The target is an NTF2 fold immunity protein domain-containing protein.

Target sequence: MEQEEQDIILMCIDFAQKADELENKGFHDRSYQENGFVEDFNTLFDQYAYGKQNRTLSGLNFQQPPRYASINSSSSKNIEQLSKARYQVTFLTEPKWQSIRFLVDKKAGAWKITRFETYLGIANHGKDVGEEIWRKHKL

Starting minibinder sequence: SKLEERLADLFEEYEVLIADLPKETQESIKKKVKKRIKKKLKEKGIDTNANELNYSVKWIIDNLMAEEMHKLIEEARQ

All structures and binding outcomes here were predicted by computation, and none came from measurement.

With the binder replacement S56→N, the modelled complex seemed more tightly bound. In its loop, serine had only grazed target L60 and N61, whereas asparagine packed against N61. Elsewhere, binder L10, V57 and W59 gained contacts with target R135, N61 and T118, respectively. The longer amide side chain may have helped seat the whole binder. This variant became the current lead.

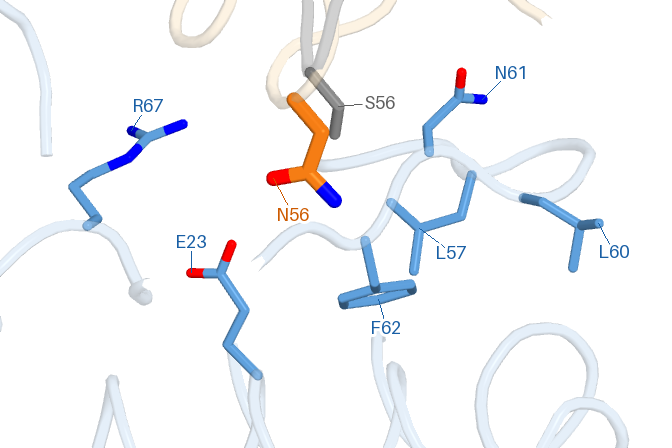
Binder S56→N, with the old side chain gray, the new one orange, and target residues including E23, L60 and N61 blue. In every panel, a dashed line is a polar contact in that particular model; a bond that most other predictions lack is treated as absent in the text.

The next variant carried D62→P; predicted binding diminished sharply. Aspartate in helix 3 had formed a salt bridge with target R135 and rested against H137. With proline, the binder could not be placed reliably. Proline removes both the charge and a backbone hydrogen-bond donor, so it may also have distorted the helix.

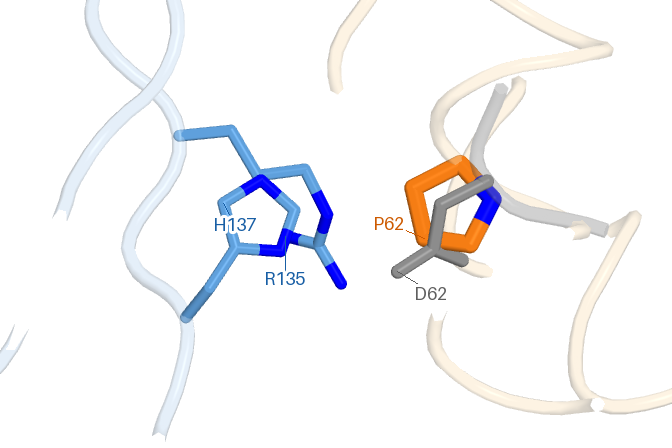
Binder D62→P beside target R135 and H137.

Predicted binding, given L10→K, dropped. Both side chains lay against target R135 from helix 1, but lysine brought a positive charge close to the arginine. Repulsion probably spoiled a contact that had suited neutral leucine.

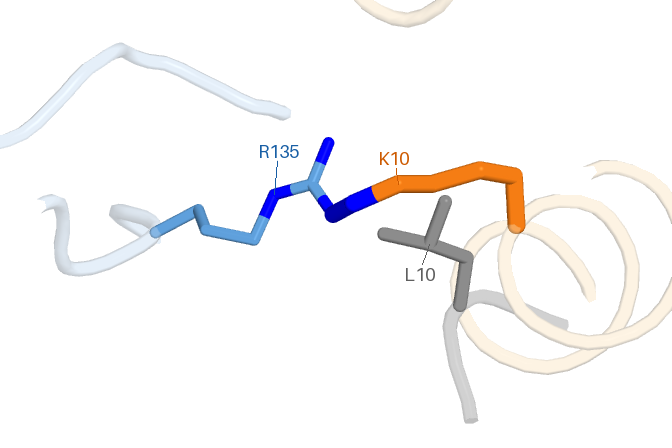
Binder L10→K with target R135.

W59→Q was flagged by the prediction as probably looser than the current lead. Tryptophan in helix 3 had spanned target R67, F116, T118 and H137, while glutamine kept only R67. Binder N54 gained a hydrogen bond to the backbone of target S58, apparently too little to offset losing the broad aromatic surface.

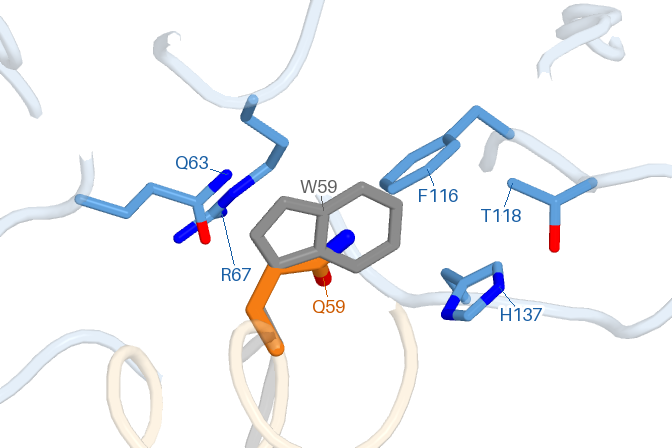
Binder W59→Q among target R67, F116, T118 and H137.

The K44→H variant's predicted affinity probably sank below that of the current lead. Lysine in helix 2 had hydrogen-bonded to target Q63, but histidine made no lasting contact with the target, perhaps because it lacked the reach.

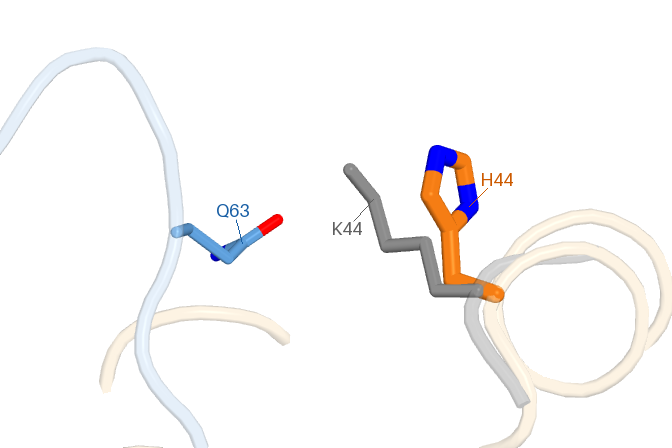
Binder K44→H with target Q63.

With Y55→G, the modelled complex seemed more loosely bound. The loop tyrosine had packed against target R55 and R67, and glycine scarcely reached R67. Aromatic rings lie well against arginine side chains, so removing the ring plausibly explained the loss.

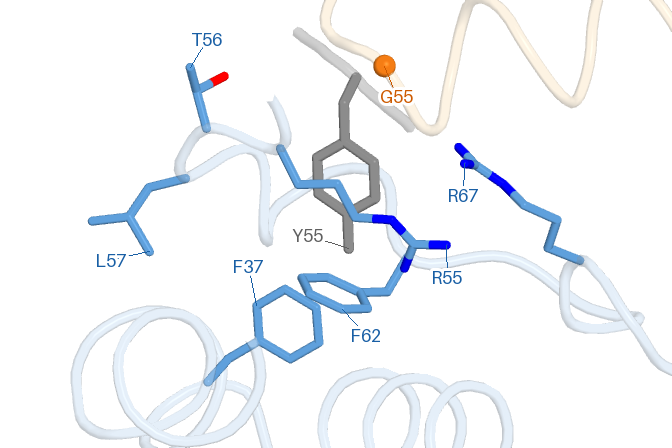
Binder Y55→G with nearby target residues, including R55 and R67.

Another variant carried N54→G; predicted binding was enhanced. In this loop, asparagine had only brushed target T56, S58 and N61, and glycine was similarly marginal against S58 and G59. These contacts did not explain the gain, though glycine may have allowed a more comfortable backbone turn. The replacement joined S56→N in the current lead.

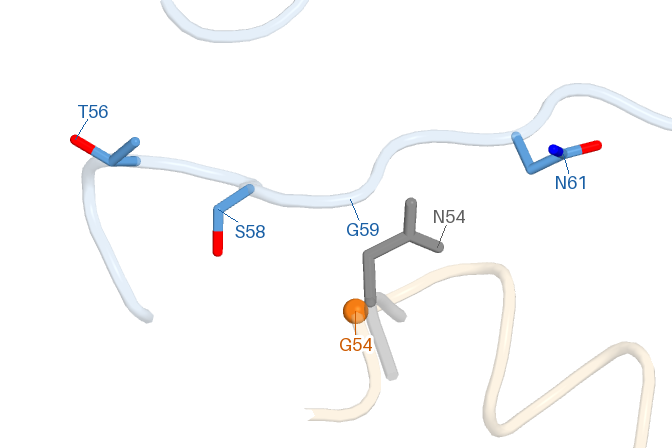
Binder N54→G near target T56, S58, G59 and N61.

Expected binding, given H70→L, dropped steeply. Histidine in helix 3 had rested against target W97 and hydrogen-bonded to the backbone of target L120. The leucine variant yielded no dependable bound arrangement. Leucine offers neither an aromatic ring nor a side-chain hydrogen bond, and either absence could have mattered.

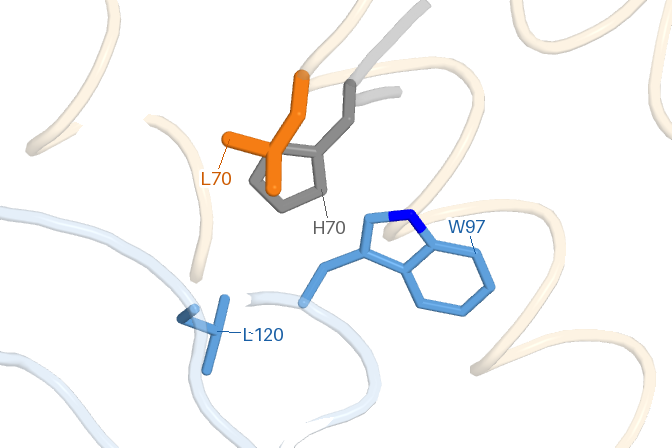
Binder H70→L beside target W97 and L120.

The prediction flagged W59→D as probably far looser than the current lead. Aspartate formed a salt bridge with target R67 but gave up tryptophan's packing across R67, F116, T118 and H137. Binder Y55 also lost contact with target L57. A charge pair was apparently a poor substitute for a large ring.

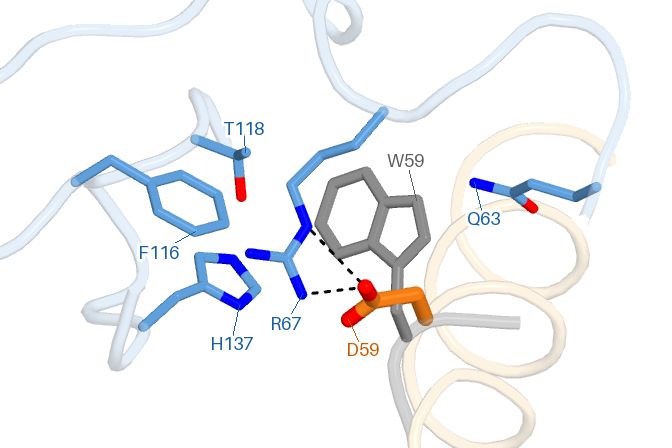
Binder W59→D among target R67, F116, T118 and H137.

The I46→Q variant's computed affinity probably fell below that of the current lead. The loop isoleucine had packed against target N61, whereas glutamine only skimmed N61 and Q63. Even beside a polar target residue, a branched nonpolar side chain seemed to give the snugger fit.

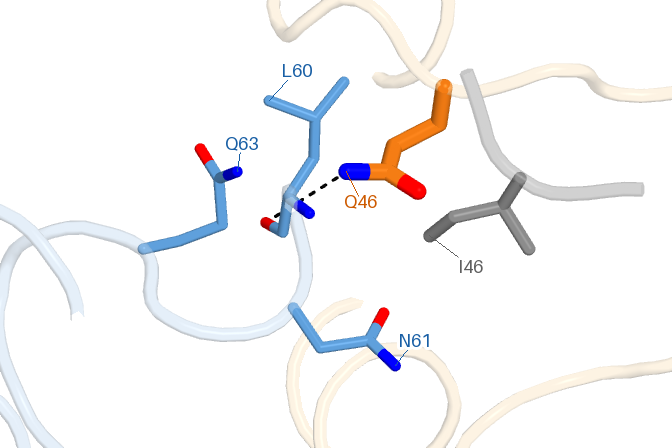
Binder I46→Q near target L60, N61 and Q63.

With D20→S, the predicted complex seemed more loosely bound. Both aspartate and serine hydrogen-bonded from this loop to target N124, so the contacts left the decline unexplained. Aspartate's charge or geometry may have mattered.

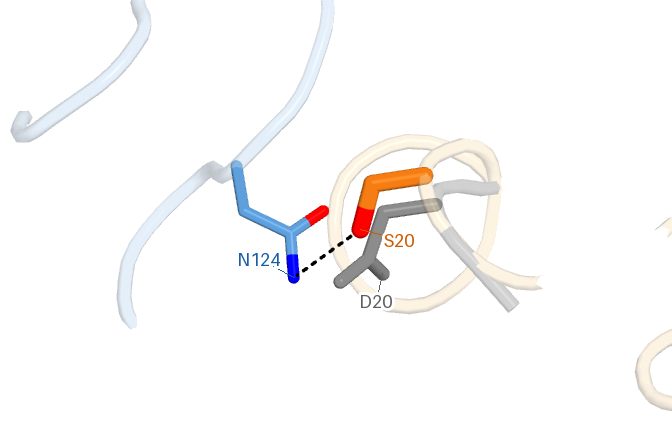
Binder D20→S with target N124.

In the L17→V variant, modelled binding was enhanced. Valine in helix 1 kept leucine's packing against target L120 and G121 and the backbone hydrogen bond to N124, and it added target I133. Binder V16 also met target I133, binder D20 settled against target N124, and binder D62 gained a hydrogen bond to target H137. The smaller hydrophobic side chain may have let the helix sit closer. The current lead now carried L17→V, N54→G and S56→N.

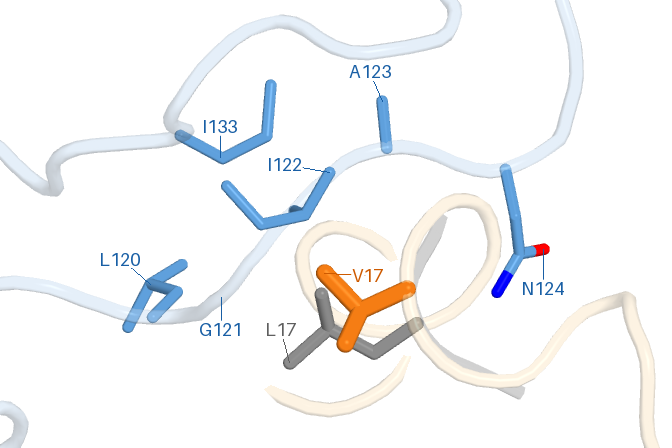
Binder L17→V with target residues including L120, G121, N124 and I133.

Predicted binding, given D20→T, dropped. Threonine still packed against target N124 but lacked the backbone and side-chain hydrogen bonds that aspartate had made to it. Since serine had fared worse even with a hydrogen bond, the site seemed to prefer a carboxylate to a small hydroxyl group.

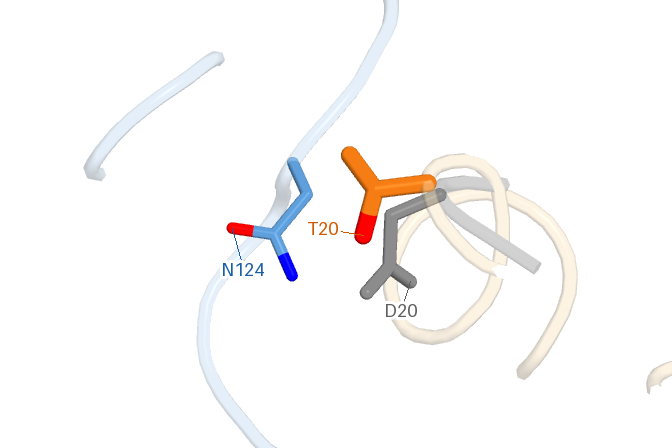
Binder D20→T with target N124.

W59→Q, tried again on the updated lead, was flagged as probably far looser in the prediction. Glutamine packed against and hydrogen-bonded to target R67, but the contacts with F116, T118 and H137 vanished. Binder E13 gained packing against target L120, while binder D20 lost a hydrogen bond to target N124. Lost aromatic coverage was again the likely cause, and the larger penalty suggested that a replacement's cost depends on the surrounding sequence.

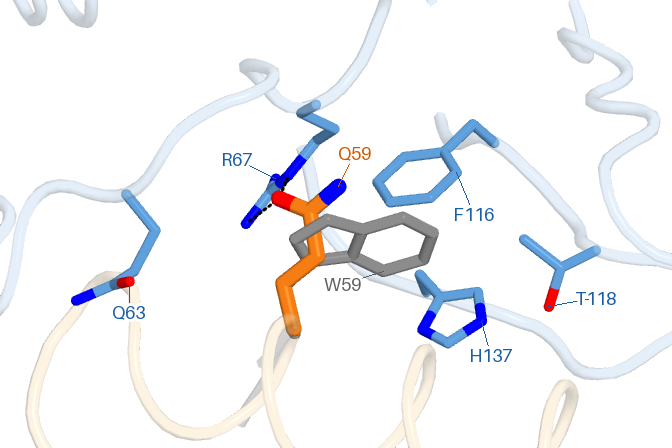
Binder W59→Q with target Q63, R67, F116, T118 and H137.

The R6→E variant's predicted affinity probably stayed level with that of the current lead. Arginine in helix 1 had placed a like charge near target R135, and glutamate formed a salt bridge instead. The contacts did not explain why this brought no gain, although water can screen such charges. The replacement was not kept.

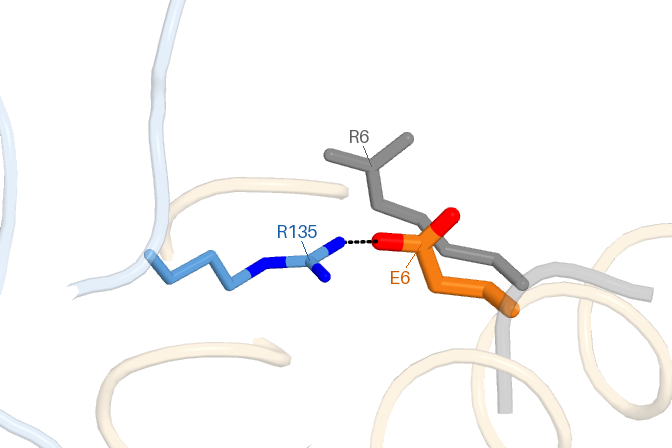
Binder R6→E with target R135.

With G54→P, the modelled complex seemed far more loosely bound. Glycine had lightly touched target T56, S58 and G59, while proline held no stable contact. Hydrogen bonds also disappeared from binder D20, N56 and D62 to target N124, E23 and H137, respectively. Together with glycine's advantage over asparagine, this suggested that the loop needed backbone freedom to position the rest of the interface.

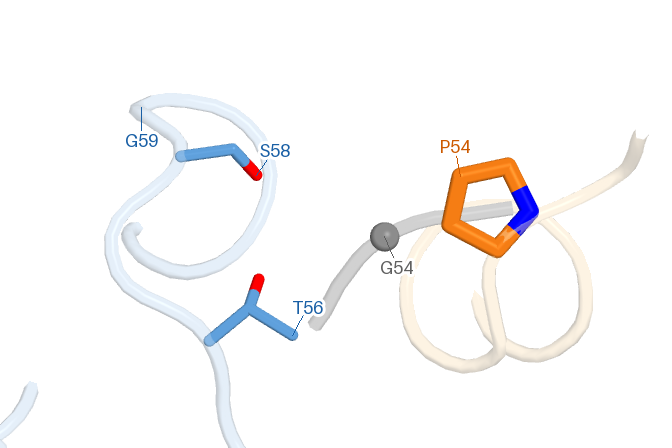
Binder G54→P near target T56, S58 and G59.

A further variant carried E13→D; predicted binding was preserved. The shorter acid in helix 1 kept the salt bridge to target R135, while its packing shifted from R135 to target L120. Binder D9 also gained a salt bridge to that arginine. Either acid seemed adequate, and the current lead retained E13.

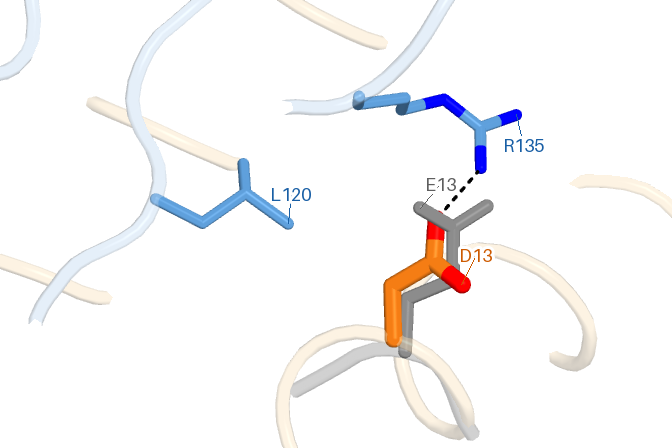
Binder E13→D with target L120 and R135.

Computed binding, given R6→K, stayed level. Lysine, like arginine, left a positive charge near target R135. Binder Y55 gained a hydrogen bond to target R55, and binder D20 lost one to target N124. With arginine, glutamate and lysine faring alike, position 6 appeared to contribute little, and the lead was unchanged.

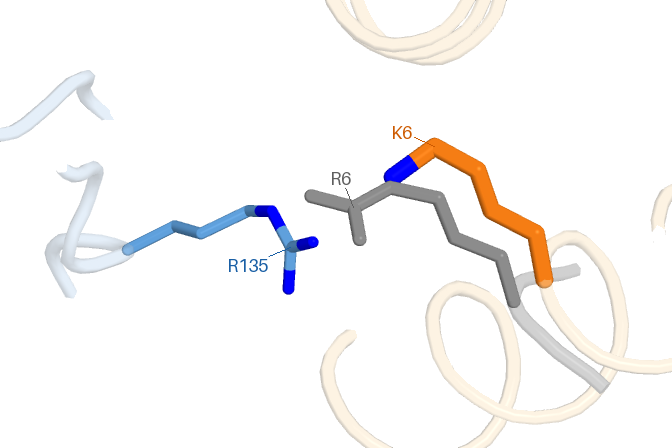
Binder R6→K with target R135.

The best design overall combined L17→V, N54→G and S56→N. It was predicted to bind far better than the starting minibinder, with a confidently modelled interface.

Final sequence: SKLEERLADLFEEYEVVIADLPKETQESIKKKVKKRIKKKLKEKGIDTNANELGYNVKWIIDNLMAEEMHKLIEEARQ

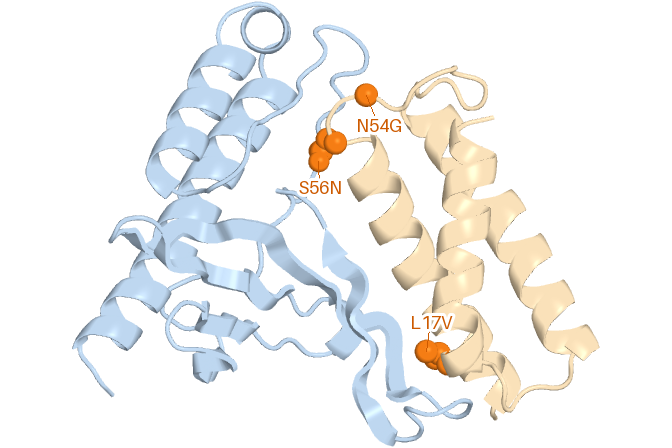
The whole final complex, with the target pale blue, the binder pale orange, and side chains that differ from the start as orange spheres.

For this target, the predictions favored a binder whose helix 3 carried a large aromatic side chain, W59, across target R67, F116, T118 and H137. They also favored an acid, binder D62, beside target R135 and H137, and a hydrogen-bonding ring, binder H70, at target W97 and L120. On helix 1, compact hydrophobic V17 suited target L120, G121 and I133, while neutral L10 and either acid at position 13 suited target R135. Binder position 6 tolerated either charge.

In the binder's loops, the predictions preferred flexible G54, aromatic Y55 and the amide of N56, which in the final model hydrogen-bonded to target E23 and the backbone of target N61. Further support came from the binder's acidic D20, long K44 on helix 2 and nonpolar I46, facing target N124, Q63 and N61, respectively.

The binder changes that the predictions disfavored most were proline at 54 or 62, leucine at 70 and smaller polar side chains at 59. Lysine at 10, small hydroxyl side chains at 20, histidine at 44, glutamine at 46 and glycine at 55 also lowered predicted binding. A new salt bridge alone was no assurance of a predicted gain, least of all when it came at the cost of broad packing.